# Fitting a nanobody to a TraR/DksA family transcriptional regulator

The site on this TraR/DksA family transcriptional regulator posed a problem of mixed chemistry. Its largely helical surface set leucines and valines among arginines, glutamates and glutamines, so a binder had to cover hydrophobic patches without leaving polar groups buried and unpaired.

Target sequence: MSDGGIDRRFVERQRQRLLQLKEELERIQSGVEEDQRERREEGDFTQHDRGDQSQYLFSRSMDATLGEQVDRRLEEVNRALQKIEEGSYGVCDDTGERIPRGRLEAVPEAVRTLEAQQRYERERRPPA

Starting nanobody (VHH): QVQLVESGGGLVQPRGSLRLSCAASGFFIFLDAMSWYRQAPGKEREMVSTIAGISGTTNYSDSVKGRFTISRDNAKNTVYLHMNSLKPEDTAVYYCNALTPYDDPWGQGTQVTVSS

All structures and binding outcomes here were computed predictions, with nothing measured at the bench. Numbering runs sequentially along each chain and follows no antibody scheme. Each mutant was made from the incumbent, the best nanobody so far, so mutated residues always belong to the binder.

## 1. Leu31 to Ser, Asp32 to Glu

These CDR1 neighbours both held target Arg73, Leu31 by a backbone hydrogen bond and Asp32 by a salt bridge. The mutations severely compromised predicted affinity, and no reliable pose emerged. Glutamate kept the charge, so its extra length or the loss of leucine's bulk may have been responsible.

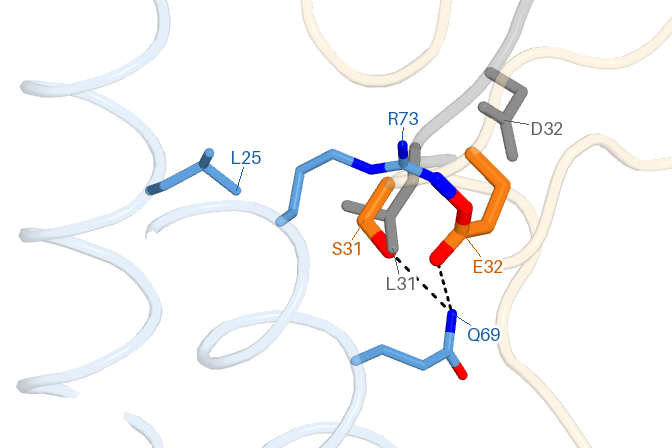
Leu31 to Ser and Asp32 to Glu (old side chains gray, new orange) beside target Leu25, Gln69 and Arg73 (blue). Dashes in these pictures mark polar contacts in a single prediction; some don't hold up in repeat predictions, and the text doesn't count them.

## 2. Phe27 to Leu, Ile54 to Arg, Tyr102 to Arg, Asp104 to Ile

Phe27 grazed target Gln69, and CDR2's Ile54 lay against target Leu21, Glu24 and Leu25. In CDR3, Tyr102 met target Arg72, Glu76, Gln117 and Glu121, while Asp104 covered target Leu114. There was reason to expect much weaker binding. The nanobody could not be placed confidently, perhaps because arginine suited neither packing site.

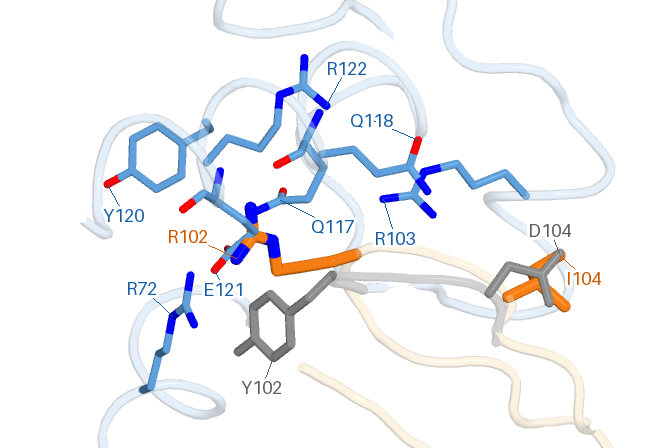
Tyr102 to Arg and Asp104 to Ile, overlaid on the earlier pose near target Arg72, Gln117 and Glu121.

## 3. Phe28 to Met, Thr100 to Tyr, Pro101 to Leu, Tyr102 to Glu

Phe28 rested on target Thr65, Leu66 and Gln69, and Thr100 brushed target Arg103 and Val107. Beside the well-packed Tyr102, Pro101 contacted target Arg73, Val107 and Glu109, its backbone bonding to target Arg103. Predicted binding was far worse than the incumbent's. No dependable pose remained, plausibly because replacing the rings cost both packing and loop rigidity.

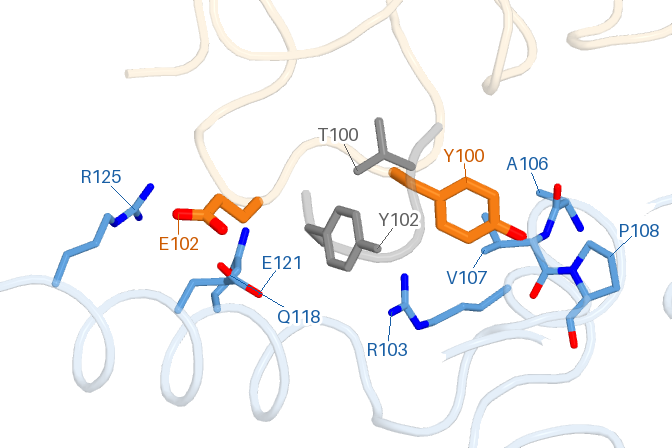
Tyr102 to Glu and Thr100 to Tyr, overlaid on the earlier pose near target Arg103, Val107 and Glu121.

## 4. Phe28 to Asn, Leu31 to Trp, Asp32 to Tyr

Within CDR1, Phe28 covered the patch around target Leu66, while Leu31 and Asp32 held target Arg73. With these mutations, affinity was expected to fall steeply. The pose was uncertain, but removing a hydrophobic ring and the arginine's counter-charge seemed a likely cause.

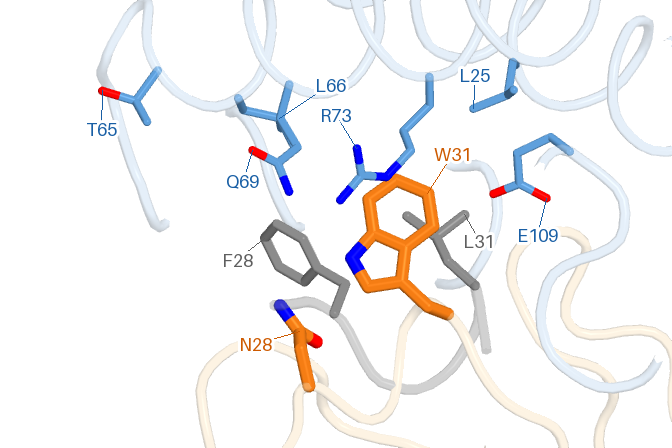
Leu31 to Trp and Phe28 to Asn near target Leu66, Gln69 and Arg73.

## 5. Ser55 to Lys, Leu99 to Glu

Ser55 in CDR2 had no consistent partner, and Leu99 in CDR3 leaned on target Ala106. Interaction was predicted to be favoured, and this mutant became the incumbent. Lys55 just reached target Glu24, while Glu99 kept the alanine contact. The lysine may have added electrostatic attraction, though no salt bridge appeared and neither mutation was tried alone.

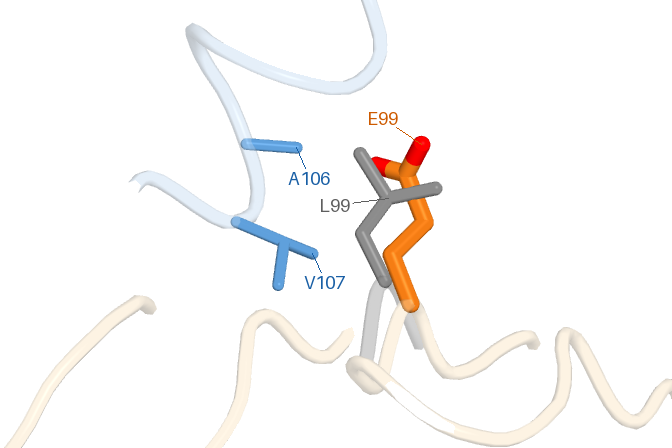
Leu99 to Glu beside target Ala106 and Val107.

## 6. Phe27 to Thr, Leu31 to Tyr, Pro101 to Lys

Phe27 skimmed target Gln69, while Leu31 and Pro101 converged on target Arg73 from different loops. The mutations badly compromised computed affinity and left no trustworthy pose. Lysine probably loosened CDR3 and brought positive charge too near the target's arginines.

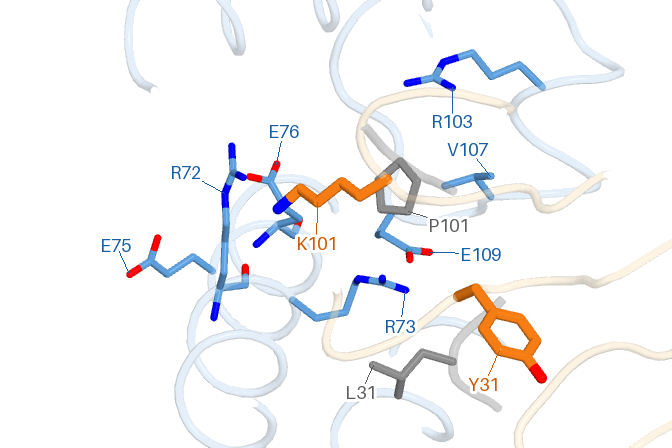
Pro101 to Lys and Leu31 to Tyr, overlaid on the earlier pose near target Arg73, Glu76 and Arg103.

## 7. Leu31 to Trp, Pro101 to His

The backbones of Leu31 and Pro101 bonded to target Arg73 and Arg103, respectively. There was reason to expect far weaker binding. No convincing complex formed, and the larger aromatic side chains may have prevented the close approach those bonds required.

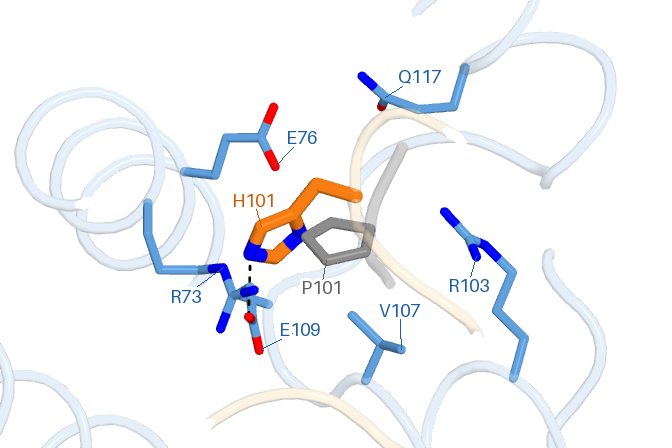
Pro101 to His among target Arg73, Arg103, Val107 and Glu109.

## 8. Ile54 to Tyr, Pro101 to Gln, Tyr102 to Arg

Ile54 now lay against target Glu24, while Pro101 and Tyr102 bridged the target's Arg72 helix to its Val107 loop and Gln117 helix. Modelled binding was much worse than the incumbent's. The new contacts could not be trusted, but flexible polar chains were probably poor substitutes for the CDR3 rings.

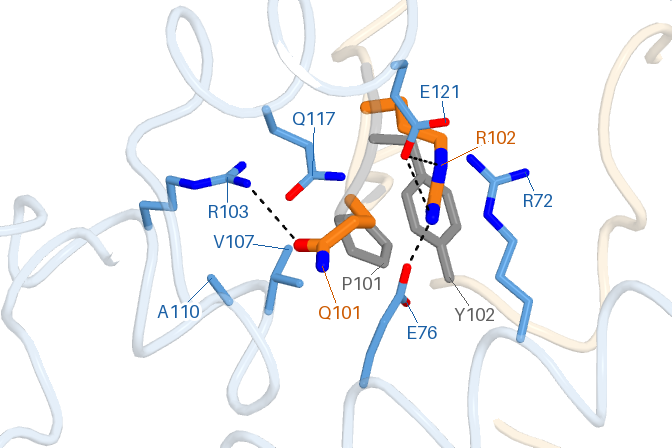
Tyr102 to Arg and Pro101 to Gln near target Arg72, Glu76 and Val107.

## 9. Gly26 to Tyr, Asp32 to Glu, Tyr102 to Arg

Gly26 made a backbone hydrogen bond to target Gln69, Asp32 paired with target Arg73, and Tyr102 flanked target Arg72. With these mutations, affinity was predicted to drop sharply, and the placement became unreliable. Losing glycine's backbone freedom, lengthening the acid or removing the ring could each have disturbed contact with this helix.

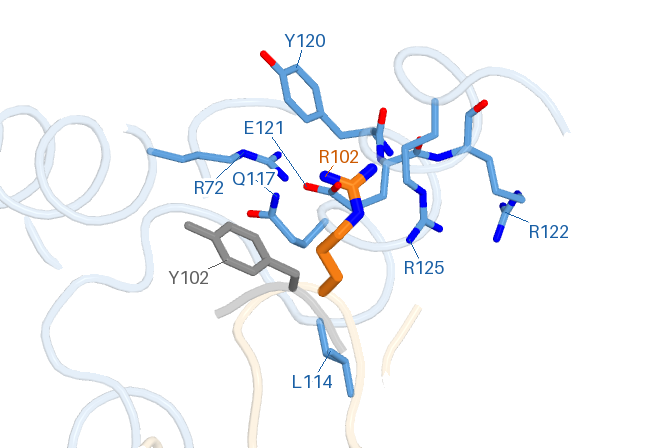
Tyr102 to Arg, overlaid on the earlier pose near target Arg72, Gln117 and Glu121.

## 10. Thr100 to Ile, Tyr102 to Gln

Thr100's backbone now bonded to target Arg103, and Tyr102 sat among target Arg72, Glu76, Gln117 and Glu121. Interaction was predicted to be strongly disfavoured, with no credible pose. Glutamine could still form hydrogen bonds, which suggested that the flat ring mattered, although isoleucine may have shared the blame.

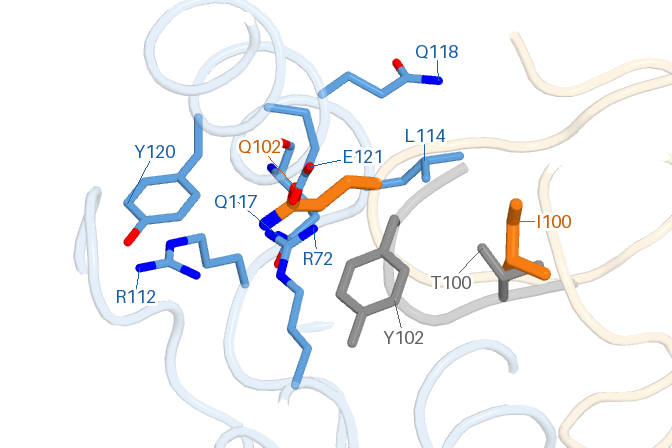
Tyr102 to Gln and Thr100 to Ile, overlaid on the earlier pose near target Arg72, Leu114 and Gln117.

## 11. Ala52 to Gly, Glu99 to Phe

Ala52 in CDR2 made no lasting contact, and Glu99 rested on target Ala106. The mutations greatly compromised predicted affinity. Gly52 stayed unengaged and Phe99 still met the alanine, but Thr100 lost its backbone bond to target Arg103. The ring may have displaced CDR3, or glycine may have slackened CDR2.

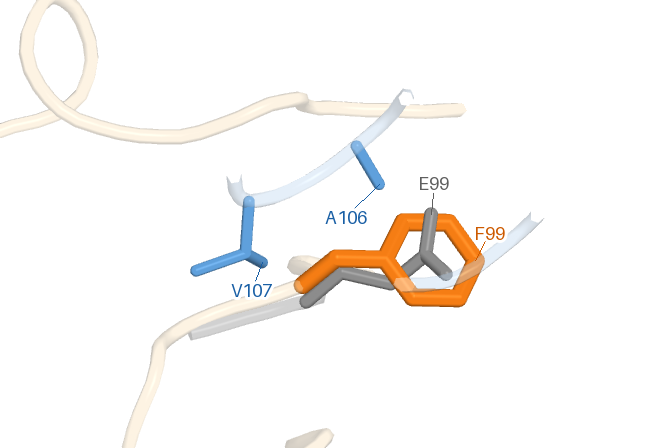
Glu99 to Phe beside target Ala106 and Val107.

## 12. Phe30 to Tyr, Leu31 to Tyr, Tyr102 to Arg, Asp104 to Tyr

Phe30 and Asp104 touched target Leu66 and Leu114, respectively, while Leu31 and Tyr102 engaged the helix bearing target Arg73. There was reason to expect much weaker binding. With no secure pose the cause was unclear, though crowding in CDR1 and an arginine beside target Arg72 were both suspects.

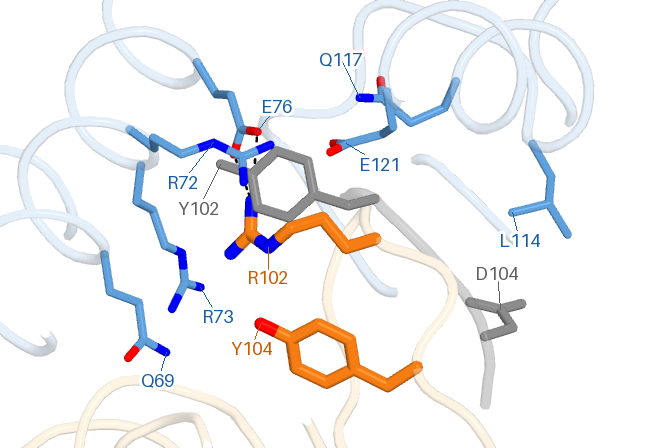
Tyr102 to Arg and Asp104 to Tyr near target Arg72, Glu76 and Leu114.

## 13. Asp32 to Asn, Ala33 to Phe, Asp104 to Asn

Asp32 formed the salt bridge to target Arg73, Ala33 had no regular partner, and Asp104 lay on target Leu114. Predicted binding was better than the incumbent's, and all three mutations were carried forward.

Asn32 kept a hydrogen bond to the arginine, Phe33 reached target Ala106, and Asn104 only grazed the leucine. Lys55 also settled against target Glu24. The new aromatic packing plausibly outweighed the lost salt bridge, but the contributions could not be separated.

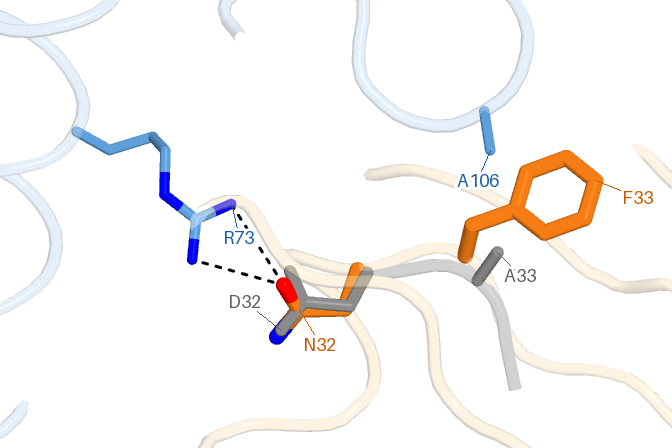
Asp32 to Asn and Ala33 to Phe with target Arg73 and Ala106.

## 14. Ile29 to Val, Phe30 to Leu, Asn32 to Asp, Thr100 to Ser

Ile29 had no stable contact, Phe30 touched target Leu66, and Asn32 and the Thr100 backbone bonded to target Arg73 and Arg103, respectively. With these mutations, affinity was expected to rise, and this mutant became the incumbent.

Asp32 restored the salt bridge, Ser100 kept the backbone bond, Leu30 brushed target Ile28, and Val29 remained unengaged. Nearby, Leu31 gained packing against target Gln69 and Pro101 against target Glu76, while Tyr102 formed a hydrogen bond to the backbone of target Arg72. Smaller side chains and the recovered charge may together have seated the loops more closely.

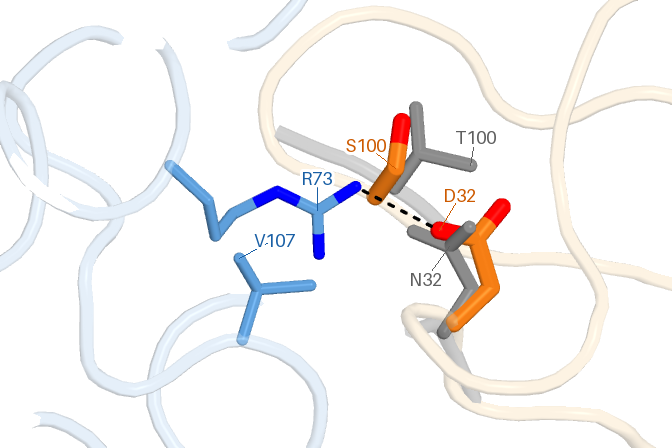
Thr100 to Ser and Asn32 to Asp with target Arg73 and Val107.

## 15. Phe33 to Trp, Tyr102 to Lys

Phe33 covered target Ala106. Tyr102 packed among target Arg72, Glu76 and Gln117, bonding to that arginine's backbone and, through its own backbone, to target Gln118. Interaction was predicted to be heavily disfavoured, and the pose was doubtful. Lysine probably could not replace tyrosine's ring and hydroxyl, and tryptophan may have been too large.

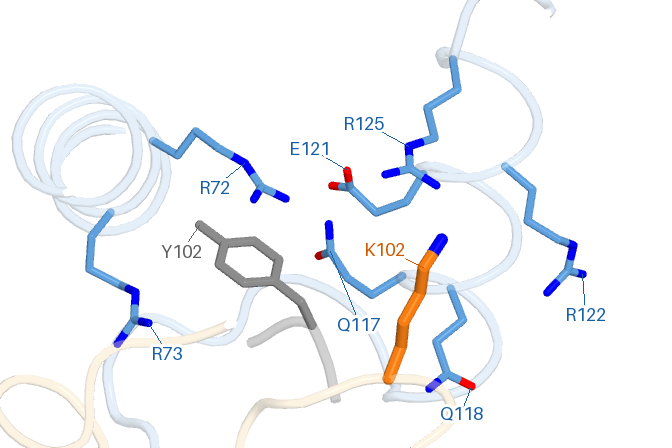
Tyr102 to Lys, overlaid on the earlier pose near target Arg72, Gln117 and Gln118.

## 16. Ile54 to Leu, Tyr102 to Ile, Asp103 to Asn, Asn104 to Thr

Ile54 nestled against target Glu24, Leu25 and Ile28. Tyr102 and Asp103 both bonded to target Gln118, and Asn104 skimmed target Leu114. The mutations severely compromised modelled affinity, leaving no reliable placement. Losing tyrosine was the most drastic change, hinting that hydrophobicity alone was insufficient there.

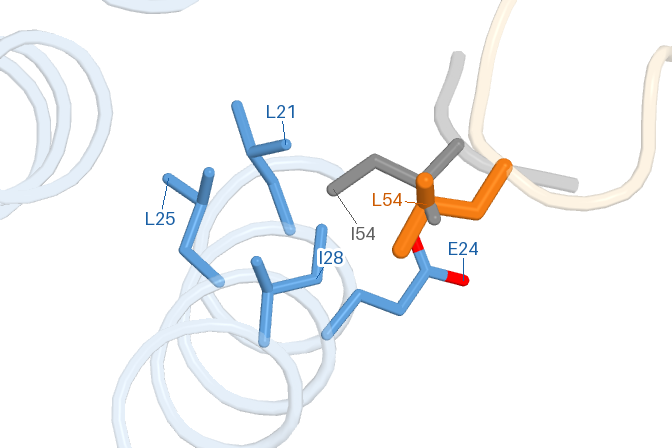
Ile54 to Leu, overlaid on the earlier pose near target Leu21, Glu24, Leu25 and Ile28.

## 17. Leu31 to Val, Lys55 to Arg, Tyr102 to Asp

Leu31 lay against target Gln69 and Val70, Lys55 against target Glu24, and Tyr102 between target Arg72, Glu76 and Gln117. There was reason to expect far weaker binding. No clear pose emerged, but aspartate may have been repelled by target Glu76, and valine may have lacked leucine's reach.

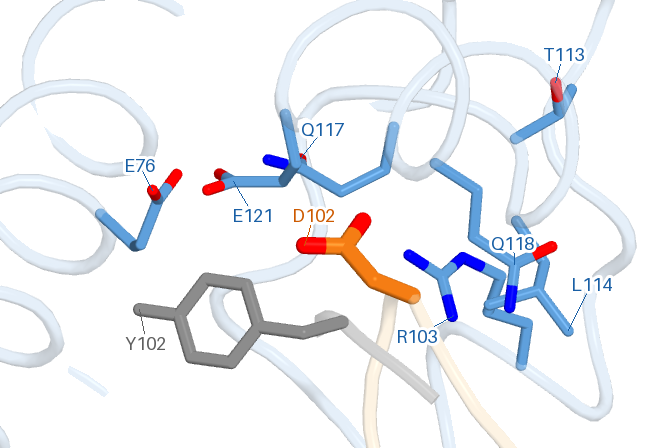
Tyr102 to Asp, overlaid on the earlier pose near target Glu76, Gln117 and Glu121.

## What this target wanted from a binder

Mutant 14 was the best overall, with a confidently modelled interface and far better predicted binding than the start. It differed by Val29, Leu30, Phe33, Lys55, Glu99, Ser100 and Asn104.

Final nanobody: QVQLVESGGGLVQPRGSLRLSCAASGFFVLLDFMSWYRQAPGKEREMVSTIAGIKGTTNYSDSVKGRFTISRDNAKNTVYLHMNSLKPEDTAVYYCNAESPYDNPWGQGTQVTVSS

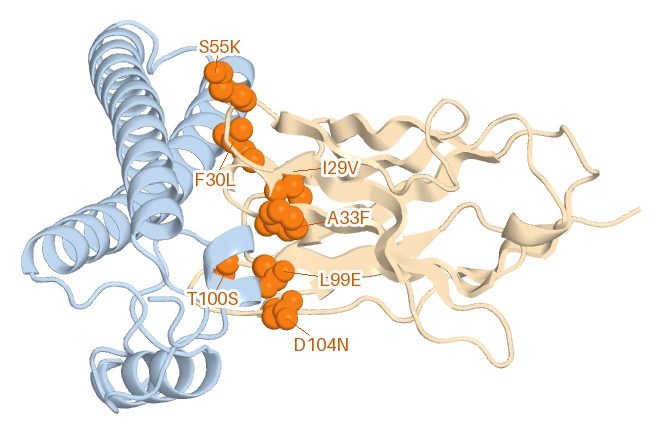
The whole final complex, with the target pale blue, the binder pale orange and side chains that differ from the start as orange spheres.

The predictions favoured an interface centred on target Arg73 and its helix. From CDR1, Phe28 laid an aromatic ring over target Met62, Thr65, Leu66 and Gln69, Leu31 supplied aliphatic packing and a backbone bond, and Asp32 offered a short acid, with asparagine tolerated in one combination. From CDR3, Pro101 provided a compact, rigid ring and Tyr102 a flat surface with a hydroxyl. The Ser100 and Pro101 backbones held target Arg103, and Asp103 bonded to target Gln118.

Around that core, the favoured designs kept hydrophobic Ile54, set Lys55 beside target Glu24, and brought Phe33 and Glu99 against target Ala106. The best also had smaller side chains at binder positions 29, 30 and 100.

Because mutations always came in groups, these preferences remained inferences. Still, every mutant that replaced Leu31, Pro101 or Tyr102 fared far worse, as did the fewer that replaced Phe28 or Ile54. The predictions favoured tuning the neighbours of those residues, while avoiding aromatic bulk at binder position 31, a longer side chain at 32, and charged or flexible substitutes for the rings at 101 and 102.